# A nanobody against a lysozyme inhibitor domain from Kingella denitrificans

The surface covered by this nanobody is mostly helical, with methionines and aromatic residues at its centre and polar and charged side chains along its edges. It belongs to a lysozyme inhibitor LprI N-terminal domain-containing protein from Kingella denitrificans, and the sequence shown may be a single domain of that protein. All structures and binding changes described here are computational predictions, not measurements.

Target sequence: MKKYFISMMLLPALAMADGGELARCEQTFRDNMDIMAFPMYCTQNPTTPAQDAALQRHLEALNRCEAFAKRLPQTQYNQMMARLDAYVKPAALKVRALSDRPQEFQQYCTEQLGKAARLLQKY

Starting nanobody: QVQLQESGGGLVQAGDSLRLSCAASGRFARGFTMGWFRQAPGKEREFVAASEGRADPGDSVKGRFTISRNNAKNTVYLQMNSLKPEDTAVYYCVAWLKGFFGRNYEDSAFDYWGQGTQVTVSS

The two are predicted to dock like this:
Amino acid sequence: MKKYFISMMLLPALAMADGGELARCEQTFRDNMDIMAFPMYCTQNPTTPAQDAALQRHLEALNRCEAFAKRLPQTQYNQMMARLDAYVKPAALKVRALSDRPQEFQQYCTEQLGKAARLLQKY
Amino acid sequence: QVQLQESGGGLVQAGDSLRLSCAASGRFARGFTMGWFRQAPGKEREFVAASEGRADPGDSVKGRFTISRNNAKNTVYLQMNSLKPEDTAVYYCVAWLKGFFGRNYEDSAFDYWGQGTQVTVSS
């Protein structure tokens, strides 16, 4: 099983030339967690046609970013995956901590579904 | 919400081939990567293959097992060729958020596991 955290190695300015798309795609993957994770834990209202269209555009951005990530140099890929893992871990721990507290879990769900809806507006 | 439906397991003889299928349903299924893990009796779960990302198949199955995905059906397939008795295991379809492949092991609250399908390879 892959359980690696890769030590970051800072690269020279030439590697920063690829950093714009890296930063955009890393943010798109973070958004994917915030948009997708909580509909499965939380009861939500049906989405609007506008939200469905925004979701489709998000999924298209994800597909482009997966293709980009496949072509990253291995060091940059490993560093991005480590940063994404660190991003999701607090939310995963929070879900576990609230698993036996249904009222607090419902409040957390309301907050996370609201965040998902706001993030979809940018697509 | 992502729901996983596995099929294709069974009893076969060494040298045979078998194809596992796993269909993901739900409006958010396209935001997830799909793949396969297996667990033999008395052993820890073992990563087999992922439909996306850069994880290599496990050494014990490399060159014999091939994963593919039909995006229109949100279905992944595991083609298992040249089966050996040591391939005997419960095979699990797993879905995890795109961008978070490393999160599907021990610490992720957001991984979705199928019920598993038994593959038994007789000598």

Residues are numbered sequentially along each chain, not by an antibody scheme. Each design makes one edit to the current lead, which is initially the starting nanobody.

## CDR3 against the target helices

The first design has arginine in place of the binder's Gly99, a CDR3 residue that only grazes the target's Phe29, Met81 and Leu84. Predicted binding is much weaker, and the edit is dropped. The arginine lies against the target's Phe29 and Glu66, while the binder's Leu97 loses the target's Met36 and its Phe110 loses Tyr41. A long side chain here probably disturbs the seating of the surrounding loop.

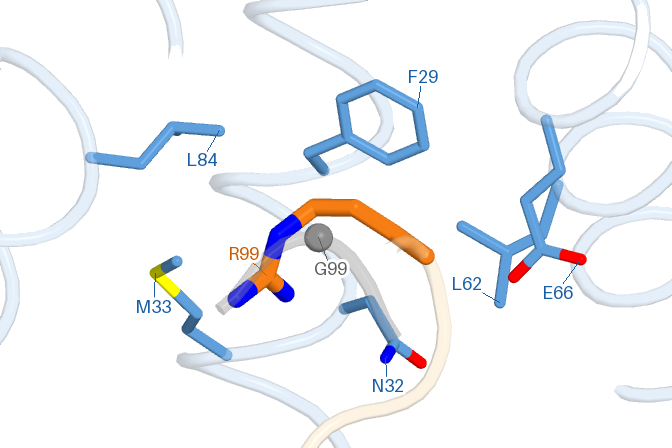
Arginine in place of the binder's Gly99, with the old residue in gray, the new one in orange and target residues, including Phe29, Glu66 and Leu84, in blue. Only one of the repeated predictions is pictured each time, with dashes for its possible hydrogen bonds; some don't hold up in repeat predictions, and the text doesn't count them.

Further along CDR3, asparagine goes in place of the binder's Ala109, which rests on the target's Ala92 and Val95 and forms a backbone hydrogen bond to its Tyr41. Predicted binding is essentially unchanged, so alanine stays. The asparagine merely brushes the target's Tyr41, Ala92 and Arg96, which suggests that the alanine's contacts contribute little or are readily offset.

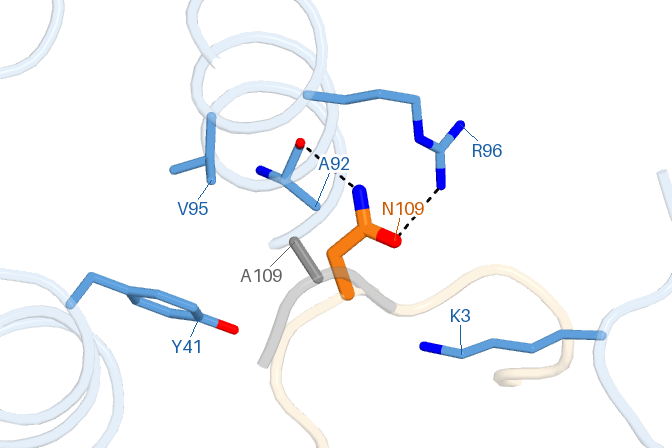
Asparagine in place of the binder's Ala109, beside the target's Tyr41, Ala92, Val95 and Arg96.

## CDR1 and the surface around the target's Met40

In CDR1, the binder's Phe32 sits on the target's Met36 and Met40. With aspartate in place of Phe32, predicted binding is far weaker, and the edit is set aside. No reliable bound arrangement emerges, so new contacts cannot be described. The likely cause is that methionines pair well with an aromatic ring but offer nothing to repay the cost of stripping water from a carboxylate.

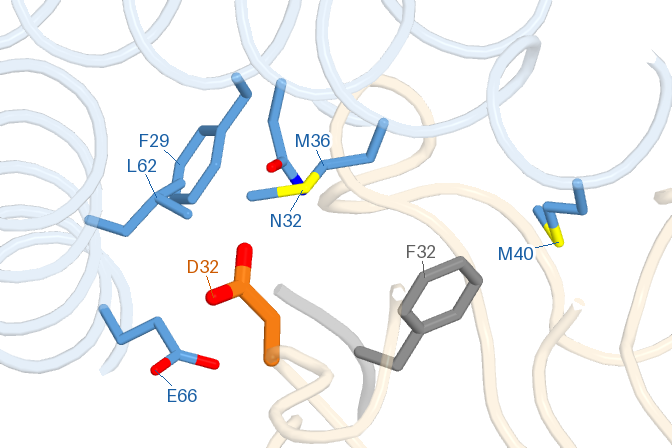
Aspartate in place of the binder's Phe32, with the variant laid onto the earlier design's pose near the target's Asn32, Met36 and Met40.

The target's Met40 also contacts the binder's Tyr112, at the end of CDR3. Tryptophan in place of Tyr112 gives weaker predicted binding and is not kept. The larger ring still meets Met40, and the binder's Gln1 now joins it there, so the contacts do not explain the decline.

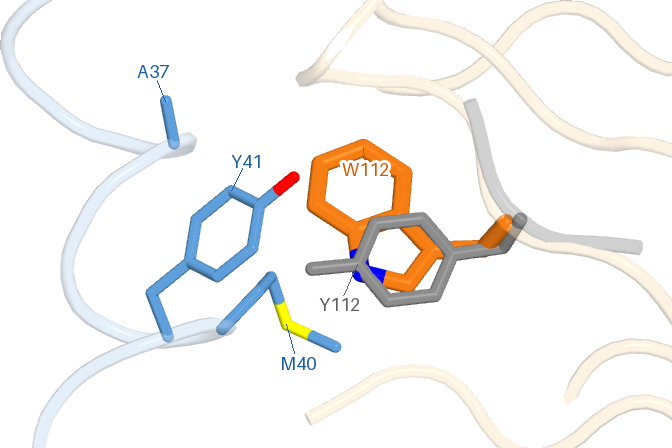
Tryptophan in place of the binder's Tyr112, near the target's Ala37, Met40 and Tyr41.

The next design has valine in place of the binder's Thr33, a CDR1 residue in marginal contact with the target's Glu66. Binding is predicted to weaken, and threonine is retained. Valine's own contact is just as marginal, but the binder's Lys98 loses its salt bridge to Glu66 and its backbone hydrogen bond to the target's Asn32. Since the two side chains are similar in shape, the threonine hydroxyl may help to organize the neighbouring CDR3.

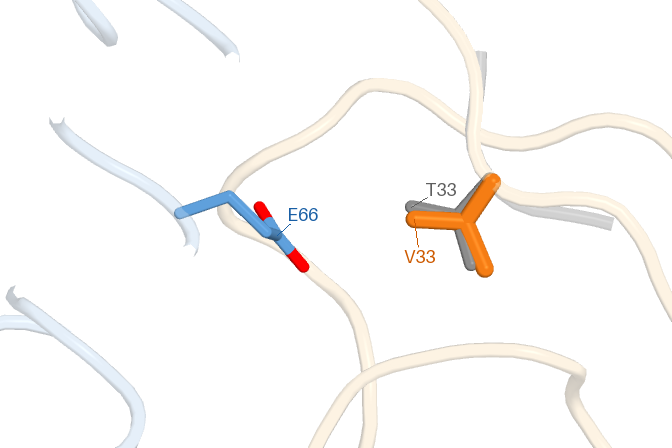
Valine in place of the binder's Thr33, near the target's Glu66.

The binder's Arg27, earlier in CDR1, hydrogen-bonds to the target's Thr47 and forms a salt bridge with its Asp52. Phenylalanine in place of Arg27 weakens predicted binding, leaving the current lead as it is. The ring finds no lasting contact with the target. This polar edge appears to reward a long, charged hydrogen-bond donor that phenylalanine cannot imitate.

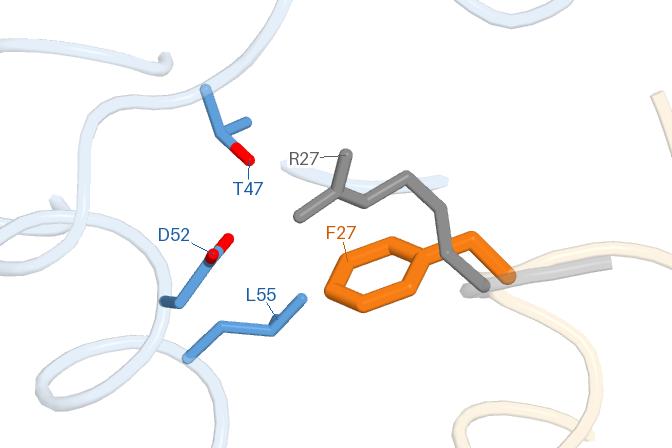
Phenylalanine in place of the binder's Arg27, with the target's Thr47, Asp52 and Leu55.

Another design puts valine in place of the binder's Tyr112, the ring that lies on the target's Met40. The model predicts weaker binding, and tyrosine remains. Valine scarcely reaches Met40, and the binder's Leu97 and Lys98 lose, respectively, their contact with the target's Met36 and their salt bridge to its Glu66. With both a larger and a smaller replacement faring worse, tyrosine may have the size or polarity that best supports this end of the loop.

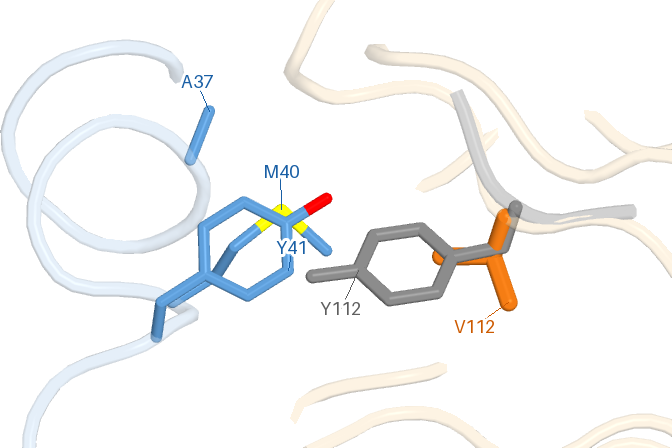
Valine in place of the binder's Tyr112, near the target's Ala37, Met40 and Tyr41.

Back in CDR1, asparagine goes in place of the binder's Gly31, whose backbone hydrogen-bonds to the target's Asn32. The result is weaker predicted binding, so glycine stays. The asparagine also hydrogen-bonds to Asn32, but the binder's Phe100 comes away from the target's Phe29, and its Phe110 from Tyr41. Making room for a side chain may cost aromatic packing elsewhere.

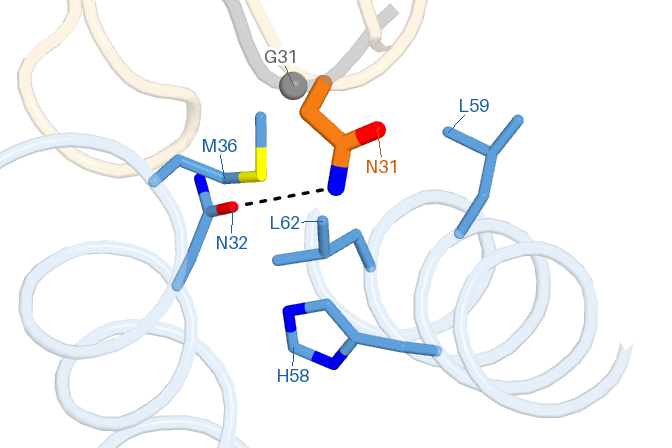
Asparagine in place of the binder's Gly31, with the target's Asn32, Met36, Leu59 and Leu62.

## The loops near the target's Met81 and Glu66

Alanine in place of the binder's Gly99 adds a methyl group where the glycine lightly touches the target's Phe29, Met81 and Leu84. Predicted binding becomes much weaker, and the edit is discarded. The methyl meets the target's Phe29, but the binder gives up contacts with Leu59 and Met36 and the backbone bond from its Lys98 to the target's Asn32. Because alanine and arginine both do badly, charge alone is an unlikely explanation. The loop may need the close approach or backbone angles that glycine allows.

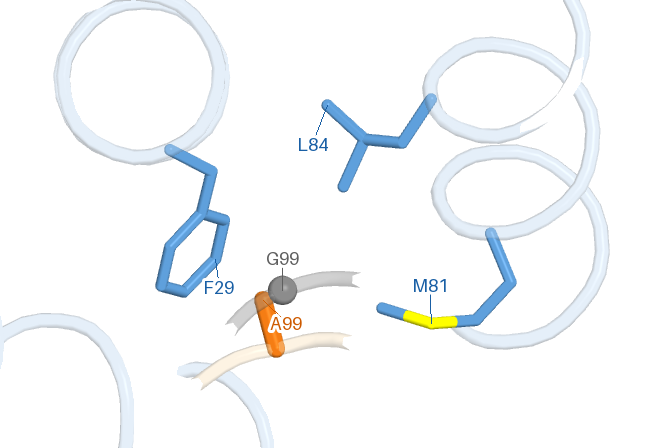
Alanine in place of the binder's Gly99, with the target's Phe29, Met81 and Leu84.

Two residues along, proline goes in place of the binder's Phe101, which makes only glancing contact with the target's Met81. Predicted binding is stronger, and this design becomes the current lead. The proline settles against Met81, although the salt bridge between the binder's Lys98 and the target's Glu66 is lost. A compact ring may fit this spot better, and its constrained backbone may steady the loop.

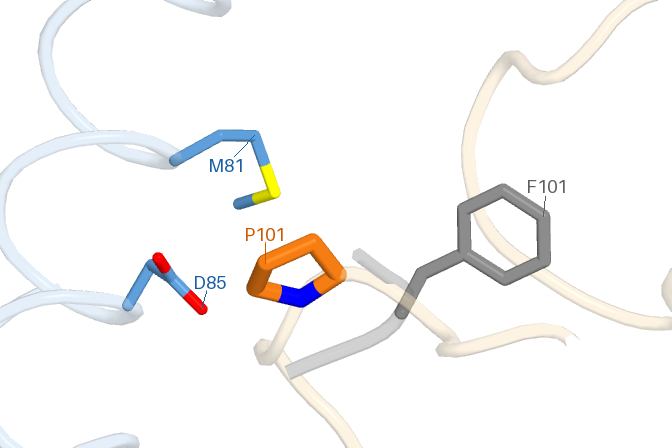
Proline in place of the binder's Phe101, beside the target's Met81 and Asp85.

In this lead, the binder's Glu52 in CDR2 lies against the target's Glu66, bringing like charges together. Methionine in place of Glu52 leaves predicted binding about the same and is not carried forward. The methionine also rests on Glu66, and the salt bridge from the binder's Lys98 returns, but the binder's Phe110 trades the target's Phe38 and Val95 for Met33 and Met40. Either the repulsion costs little or these shifts cancel the benefit of removing it.

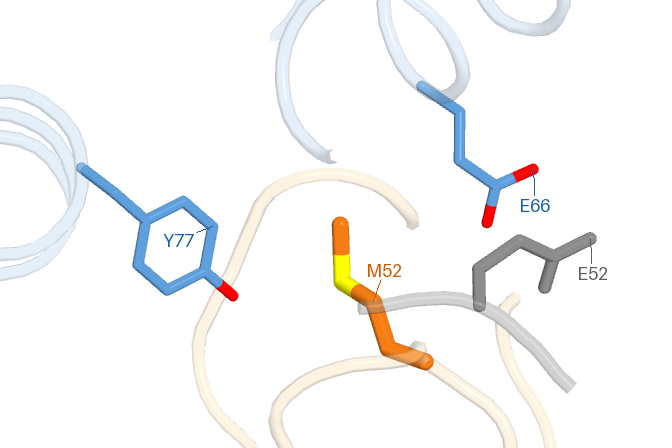
Methionine in place of the binder's Glu52, with the target's Glu66 and Tyr77.

## CDR3 from the target's Arg96 to its Asn32

The binder's Asp107 makes a backbone hydrogen bond to the target's Arg96 in the starting design, but has no persistent target contact in the current lead. With phenylalanine in place of Asp107, binding is predicted to be far weaker, and the edit is rejected. The ring only skims Arg96, while the binder's Phe28, Phe100 and Ala109 lose the target's Pro39, Phe29 and Val95, respectively. The aspartate may help shape CDR3, or its charge may suit the nearby arginine.

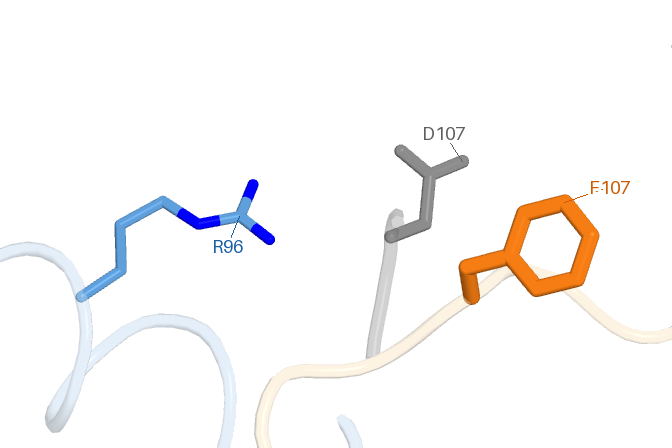
Phenylalanine in place of the binder's Asp107, near the target's Arg96.

In the current lead, the backbone of the binder's Gly99 hydrogen-bonds to the target's Glu66. Leucine in place of Gly99 makes predicted binding much weaker and is not adopted. The leucine contacts the target's Met33, and the nanobody shifts, breaking hydrogen bonds from its Arg27 to the target's Thr47 and from its Arg54 to the backbone of the target's Ala69. The side chain seems to fit only by displacing the binder.

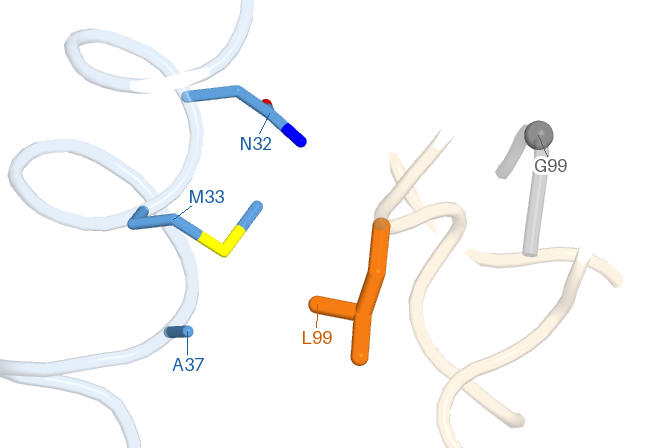
Leucine in place of the binder's Gly99, with the old binder laid onto the new pose near the target's Asn32, Met33 and Ala37.

Isoleucine in place of Gly99 brings a branched side chain to the same binder position, where the glycine backbone bonds to the target's Glu66. Predicted binding is again far weaker, and glycine is kept. The isoleucine meets the target's Met33 and the nanobody moves, losing contacts with the target's Pro39 and Phe29 and the bond from its own Gly31 to the target's Asn32. Small, large and charged replacements all fare badly, which points to a need for glycine itself.

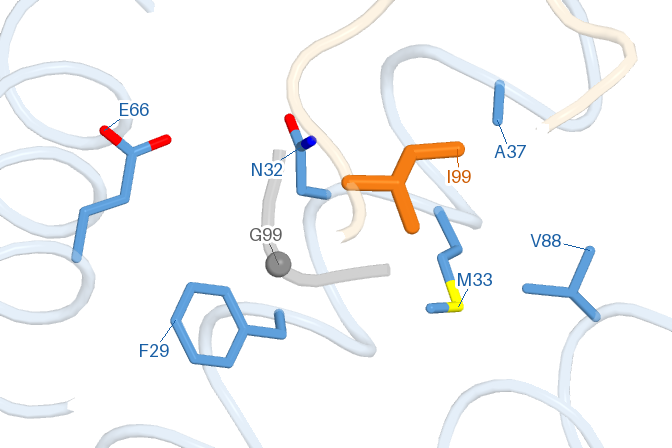
Isoleucine in place of the binder's Gly99, with the target's Phe29, Asn32, Met33 and Glu66.

The neighbouring binder residue, Lys98, lies against the target's Glu66 and hydrogen-bonds to its Asn63 and, through the backbone, to its Asn32. Arginine in place of Lys98 strengthens predicted binding, and the design becomes the current lead. The arginine preserves those hydrogen bonds, forms a salt bridge with Glu66 and adds contact with the target's Leu62, while the binder's Phe28 gains the target's Met40. Its longer reach and broad guanidinium group probably let it engage Asn63 and Glu66 together.

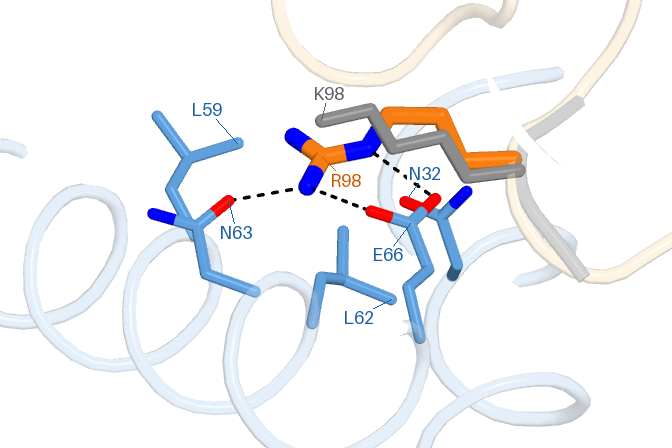
Arginine in place of the binder's Lys98, with the target's Asn32, Leu62, Asn63 and Glu66.

## What the target asks of a binder

The best design overall carries proline in place of Phe101 and arginine in place of Lys98. It is predicted to bind more strongly than the starting nanobody, and its interface is modelled with confidence.

Final nanobody: QVQLQESGGGLVQAGDSLRLSCAASGRFARGFTMGWFRQAPGKEREFVAASEGRADPGDSVKGRFTISRNNAKNTVYLQMNSLKPEDTAVYYCVAWLRGFPGRNYEDSAFDYWGQGTQVTVSS

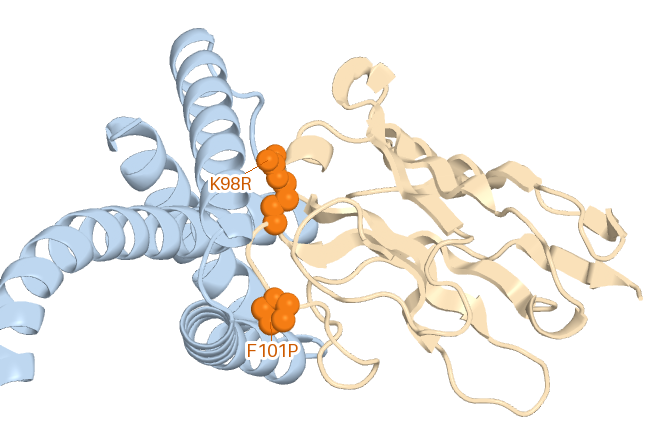
The whole final complex, with the target in pale blue, the binder in pale orange and the side chains that differ from the start as orange spheres.

The predictions favor aromatic side chains over the target's nonpolar centre. The binder's Phe28 and Phe32 cover the patch around the target's Met40, its Phe100 lies among the target's Phe29, Met33, Leu84, Tyr87 and Val88, and its Phe110 spans the target's Ala37, Phe38 and Tyr41 and the helix from Val88 to Val95. Of these rings only Phe32 is edited, so the importance of the others is inferred from their contacts.

At the edges, the modelled interface favors arginines: the binder's Arg98 at the target's Asn63 and Glu66, Arg27 at the target's Thr47, and the untested Arg54 at the target's Gln74 and nearby backbone. Binder position 101 does better with a compact proline against the target's Met81, while positions 52 and 109 tolerate the replacements tried without gain.

The predictions also favor keeping the binder's Gly31, Thr33, Asp107 and Tyr112. Above all, they argue against any side chain at binder position 99, an acidic group at position 32 facing the target's methionines, and a bulky nonpolar ring at position 107.